Client: My target is a BP74 N-terminal domain-containing protein from Pseudomonadota: MTENAYFAFWQASPDGIVNTFFFKLTDPAKIAEARAILADTSLIRRHVHGTIRQSRVAYNPNWSFHIDPESVGFFERQIEVCDANMAHIDSRLDEVGGSFLPRSFWCPWSSAIAAEVTHLVEPETEKLKI

My starting design is an antibody Fv: VH: QVQLVQSGAEVKKPGASVKVSCKASGYTFSEYVINWVRQAPGQGLEWMGWILPEFDVTDYAQKVQGRVTMTADTSTSTAYMDLRSLRSDDTAVYYCARKDTSESYSSMDVWGQGTTVTVSS VL: DIVMTQTPLSLSVTPGQPASISCKSSQSLLNDYGRTRLYWYLQKPGQPPQLLIYEASNRYSGVPDRFSGSGSGTDFTLKISRVEAEDVGIYYCMQTLESPYTFGQGTKVEIK

Modelled complex:
Amino acid sequence: MTENAYFAFWQASPDGIVNTFFFKLTDPAKIAEARAILADTSLIRRHVHGTIRQSRVAYNPNWSFHIDPESVGFFERQIEVCDANMAHIDSRLDEVGGSFLPRSFWCPWSSAIAAEVTHLVEPETEKLKI
Amino acid sequence: QVQLVQSGAEVKKPGASVKVSCKASGYTFSEYVINWVRQAPGQGLEWMGWILPEFDVTDYAQKVQGRVTMTADTSTSTAYMDLRSLRSDDTAVYYCARKDTSESYSSMDVWGQGTTVTVSS
Amino acid sequence: DIVMTQTPLSLSVTPGQPASISCKSSQSLLNDYGRTRLYWYLQKPGQPPQLLIYEASNRYSGVPDRFSGSGSGTDFTLKISRVEAEDVGIYYCMQTLESPYTFGQGTKVEIK
């Protein structure tokens, strides 16, 4: 039996705007890791990385792309070569995987995992209920 | 102390391959980008690419795309640059360089000593 | 590719006198976070390059204060207020805004 879980991270832009991104986890070990981070306030600032997929998904309605659920991980150290703002990615999506975000790998330093939203996602459609 | 030590000089014929090693010490190897930069005799610096060992992510200069493979072995803290189908204009000193991220958006702060690769018939 | 153009390509300086090196990029080096992705390196004879200036104007750790960087957008300058014998070598500007990272042609600084 495979359970999916859904989470949010936020990202502060240099202009002070905070955007929210939703992602899916399918690996039980990663789901447990995400829940442990959210339960431990000293780890609340853990950043989220993964591989961009250039298609819309119902659980991430604000953006025209998503992160491959099997590629998601968490990190703390700044890594500039894969850092980008999610709004900038959305505006340059056709450039992702070339010189902008090589291999579609994204490591937003200003991101922080914020909440589990599994209870807000319809299982059959994966649609996020806002 | 942060240090990068490269493999020794190589002499190759056109069409051969060369693999240069870059052994790191004094820091957490997997967490930092390693760049490769070359310098032909009497010429300027030319960036070839980088590898981020933690995630096995690479980016290569278009000029060498298809002929270069950059890899890393985290168990030995060693980065490798493999250049294939060598031509005489690949004759250069090859440097590895660590990207310092501790000062946010810093660039290559620690360089290896360089590896001379000579391609001649 | 972003083209980096240095002037002059060679500079002969009397010890103790100032030196100035210009670097122009073919496009702005300012990134989305307001940081300028421009760097200066010195390559002394027989040595690998060493970082002098990061993000256009910040001296790297251990770099003497006679070195200063300035500029924004596409026009950048490295200044040496009083050139010393140990400053001999080739100076390069480099950009990391976009792949491929590119260097200027280099400016050779010599002592008269």

How does it sit?

Consultant: Every structure and binding outcome here is a computational prediction, with no assay behind it. Numbering runs sequentially along each chain.

The Fv covers mostly loops. Heavy E31 forms a salt bridge with target R77, while heavy K99 and light R37 pair with target E80. Heavy V33 and W50 meet target V81, and heavy CDR-H2 also lies across target H49, I79, P102, R103 and F105. Light CDR-L1 reaches target P14 and the helical H88. This design is our first incumbent, the one to beat.

Client: Heavy S104, in CDR-H3, hydrogen-bonds to target Q78. What does S104H do?

Consultant: Computed binding is about level, so the incumbent stays. Histidine finds no lasting partner. Target R77 loses heavy Y32 and T101 but gains a salt bridge with heavy E54, so the changes may offset each other.

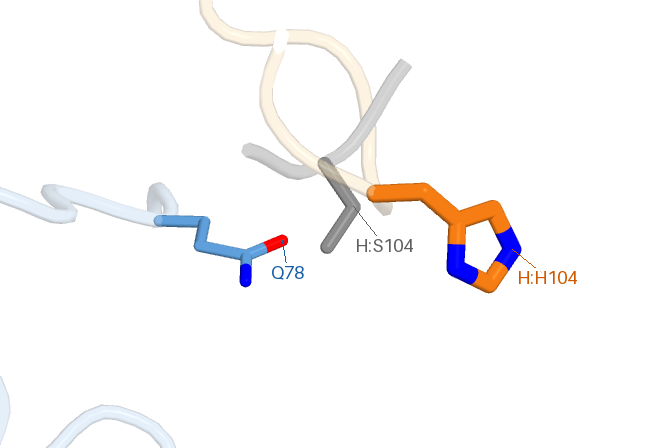
Heavy S104H beside target Q78, with the old side chain gray, the new one orange and target residues blue. In every panel, a dashed line is a polar contact in that particular model; only those that persist from model to model count as bonds in the text.

Client: Next door, heavy Y105 rests against target E80. What about Y105V?

Consultant: It ranks about the same and is not kept. Valine makes no steady contact, and heavy D56 loses its backbone hydrogen bond to target R103. The aromatic ring seems dispensable in this setting.

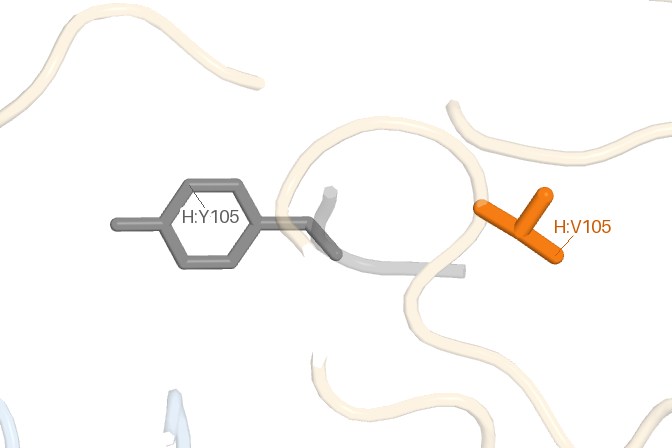
Heavy Y105V, with the old binder laid onto the new pose.

Client: Light S99, in CDR-L3, touches the target's own S99. How does light S99L fare?

Consultant: Predicted affinity is far lower, and serine stays. The Fv can no longer be placed reliably, so contacts cannot explain the drop. Leucine may be too bulky here.

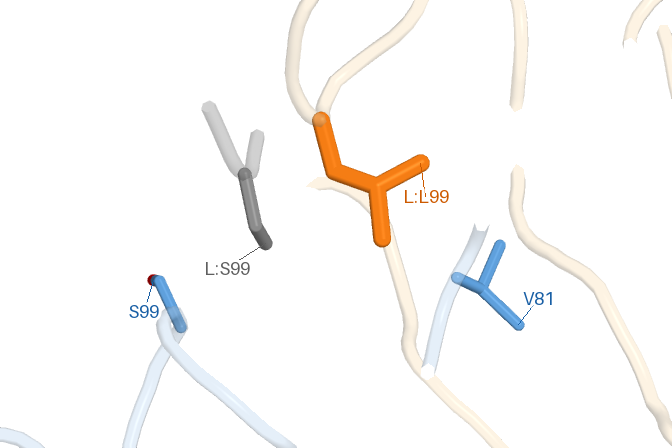
Light S99L with target V81 and S99.

Client: Heavy K99, in CDR-H3, lies against target E80 and forms a salt bridge with it. And K99R?

Consultant: That design is predicted to bind more weakly and is set aside. Its placement is uncertain. Arginine preserves the charge, so its broader, flat end group is a possible cause.

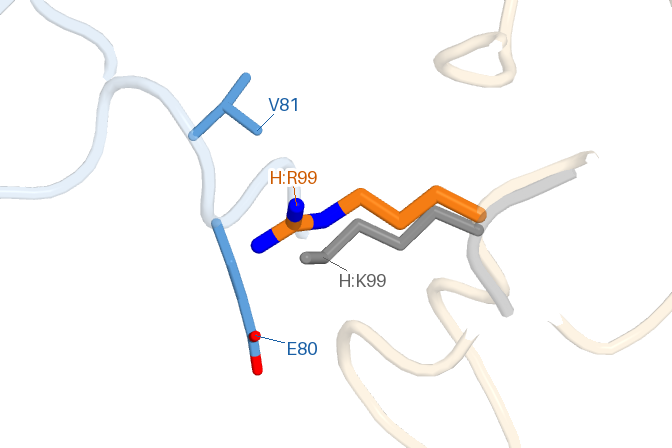
Heavy K99R with target E80 and V81.

Client: Back to heavy S104 and its hydrogen bond to target Q78. What happens with S104D?

Consultant: Predicted affinity is essentially unchanged, and the incumbent holds. Aspartate, like histidine, has no stable contact, which suggests that the serine's bond contributes little.

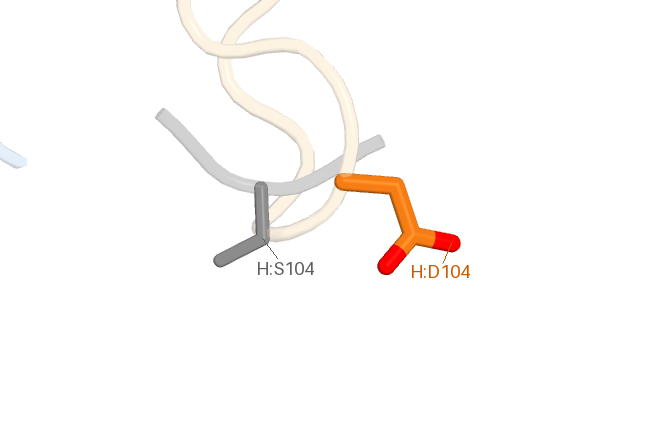
Heavy S104D, with the earlier binder superimposed on the new pose.

Client: Heavy F55, in CDR-H2, sits against target H49, I79 and F105. What does F55M give?

Consultant: Computed binding goes down sharply, so phenylalanine remains. No dependable pose emerges. Methionine is also hydrophobic, but its flexible chain probably cannot replace a flat ring against these partly aromatic neighbors.

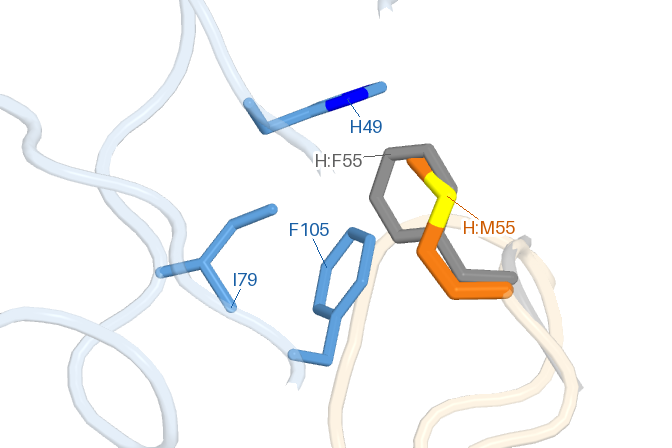
Heavy F55M with target H49, I79 and F105.

Client: Heavy V33, in CDR-H1, contacts target V81. How about V33K?

Consultant: This substitution is expected to hurt badly and is dropped. The binding arrangement is unresolved, but a long, charged side chain plausibly suits this nonpolar contact poorly, even with target E80 nearby.

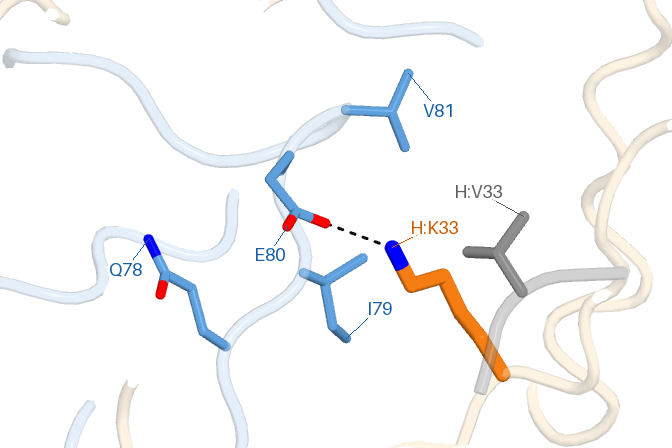
Heavy V33K with target Q78, I79, E80 and V81.

Client: Heavy T58, in CDR-H2, only grazes target P102 and R103. What about T58W?

Consultant: It is predicted to bind more tightly and becomes the incumbent. Tryptophan lies against target R103, and a broad ring alongside arginine is a plausible source of the gain. Other contacts shift too: heavy E54 gains a salt bridge with target R77, and heavy S106 meets target E80. Heavy Y32, heavy L52 and light S99 lose touch with target R77, I79 and S99, respectively.

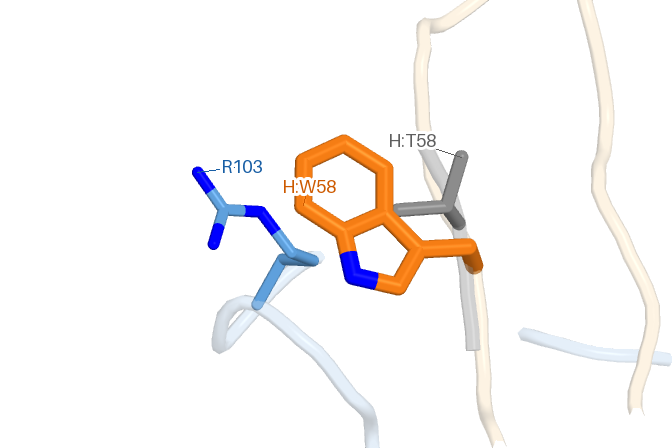
Heavy T58W with target R103.

Client: On that background, heavy E103 in CDR-H3 has no regular target partner. What does E103H do?

Consultant: The ranking hardly moves, so glutamate stays. Histidine has no partner either. Heavy S104 gains a hydrogen bond to target Q78, while heavy V57 leaves target P102. The substituted side chain probably contributes little to the interface.

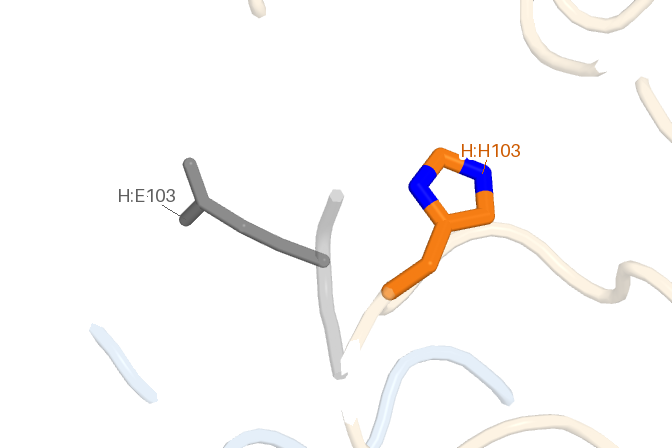
Heavy E103H, with the previous binder overlaid on the new pose.

Client: Heavy K99 still has its salt bridge with target E80. What happens with K99M?

Consultant: Computed binding stays about where it is, and lysine is retained. Methionine touches target V81 instead, while heavy F55 loses target I79 and heavy V57 loses target P102. A nonpolar contact may compensate for the missing bridge. Taken with arginine on the earlier background, this hints that a slender shape matters more here than charge.

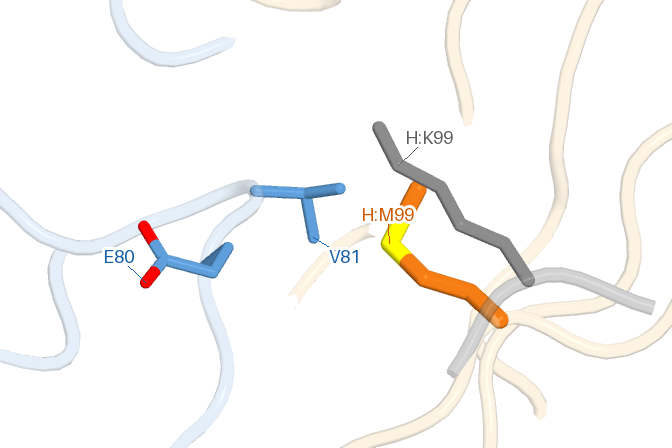
Heavy K99M with target E80 and V81.

Client: In the incumbent, heavy T101 of CDR-H3 just brushes target Q78. And T101D?

Consultant: Predicted affinity is higher, so this substitution joins heavy T58W in the incumbent. Aspartate makes a backbone hydrogen bond with target Q78, rests against target E80 and hydrogen-bonds to that residue's backbone. Heavy S106 loses its contact with target E80. The new bonds apparently outweigh the cost of bringing negative charges together.

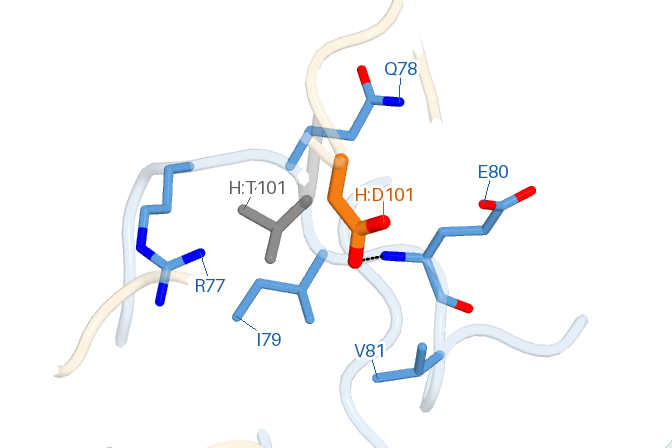
Heavy T101D with target R77 through V81.

Client: With heavy D101 bonded to target Q78 and E80, what does D101W do?

Consultant: It ranks lower, and aspartate stays. Tryptophan leans on target R77 but gives up those bonds, and heavy E103 loses its backbone hydrogen bond to target Q78. This spot seems to favor a compact hydrogen-bond acceptor over a large ring.

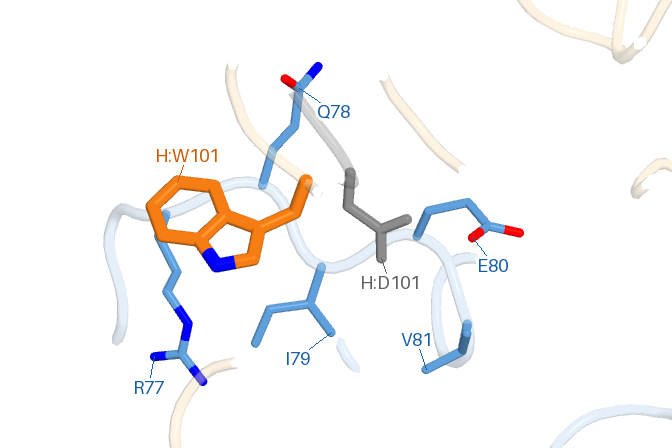
Heavy D101W with target R77 through V81.

Client: Returning to heavy F55, against target H49, I79 and F105, what about F55L?

Consultant: The design is predicted to bind far more weakly and is not carried forward. Leucine keeps only target H49. Heavy L52 picks up target I79, but heavy W50 loses target P102 and heavy E103 loses its bond to target Q78. As with methionine, hydrophobicity alone appears insufficient without the ring's breadth.

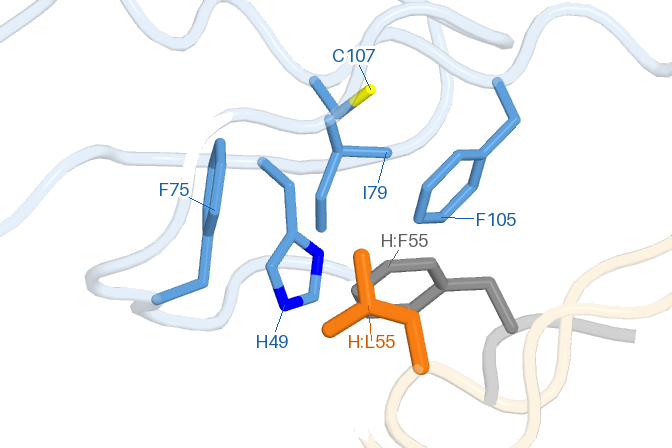
Heavy F55L with target H49, F75, I79, F105 and C107.

Client: Light D32, in CDR-L1, touches and hydrogen-bonds to target H88. How does D32Y fare?

Consultant: Computed binding goes up, making this the incumbent. Tyrosine gives up the hydrogen bond but spreads across target P14, N85 and H88. Neighboring light Y33 now contacts target N85 and hydrogen-bonds to its backbone, although heavy E103 loses its bond to target Q78. Wider coverage by the light loop probably explains the gain.

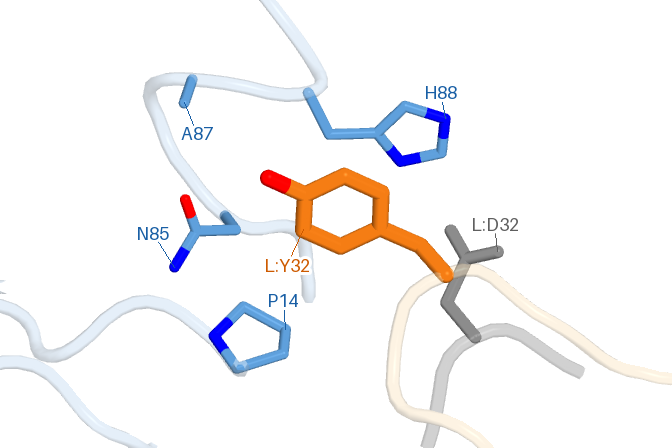
Light D32Y with target P14, N85, A87 and H88.

Client: Which design is best overall?

Consultant: The one carrying heavy T58W/T101D and light D32Y, which ranks far higher than the start and has a confidently predicted interface: VH: QVQLVQSGAEVKKPGASVKVSCKASGYTFSEYVINWVRQAPGQGLEWMGWILPEFDVWDYAQKVQGRVTMTADTSTSTAYMDLRSLRSDDTAVYYCARKDDSESYSSMDVWGQGTTVTVSS VL: DIVMTQTPLSLSVTPGQPASISCKSSQSLLNYYGRTRLYWYLQKPGQPPQLLIYEASNRYSGVPDRFSGSGSGTDFTLKISRVEAEDVGIYYCMQTLESPYTFGQGTKVEIK

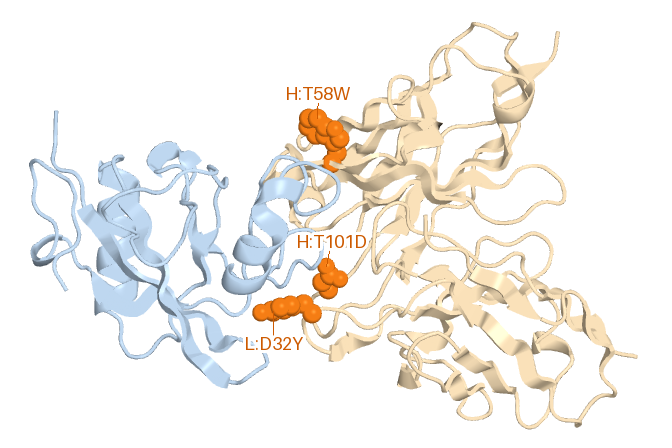
The whole final complex, with the target pale blue, the binder pale orange and side chains that differ from the start as orange spheres.

Client: What does this target want from a binder?

Consultant: The predictions favor aromatic rings at heavy 55 against target H49 and F105, at heavy 58 beside target R103, and at light 32 across target P14, N85 and H88. Along the target loop from R77 to V81, they favor a small nonpolar residue at heavy 33 and a compact acceptor at heavy 101 that reaches the backbone. Heavy 99 accepts a slender chain, either lysine or methionine. Heavy E31, heavy W50 and light R37 retain their contacts in the final design, though no substitution tests their importance, and heavy 103 to 105 tolerate the changes tried.

The predictions argue against methionine or leucine at heavy 55, lysine at heavy 33 and leucine at light 99, and less strongly against arginine at heavy 99 and tryptophan at heavy 101.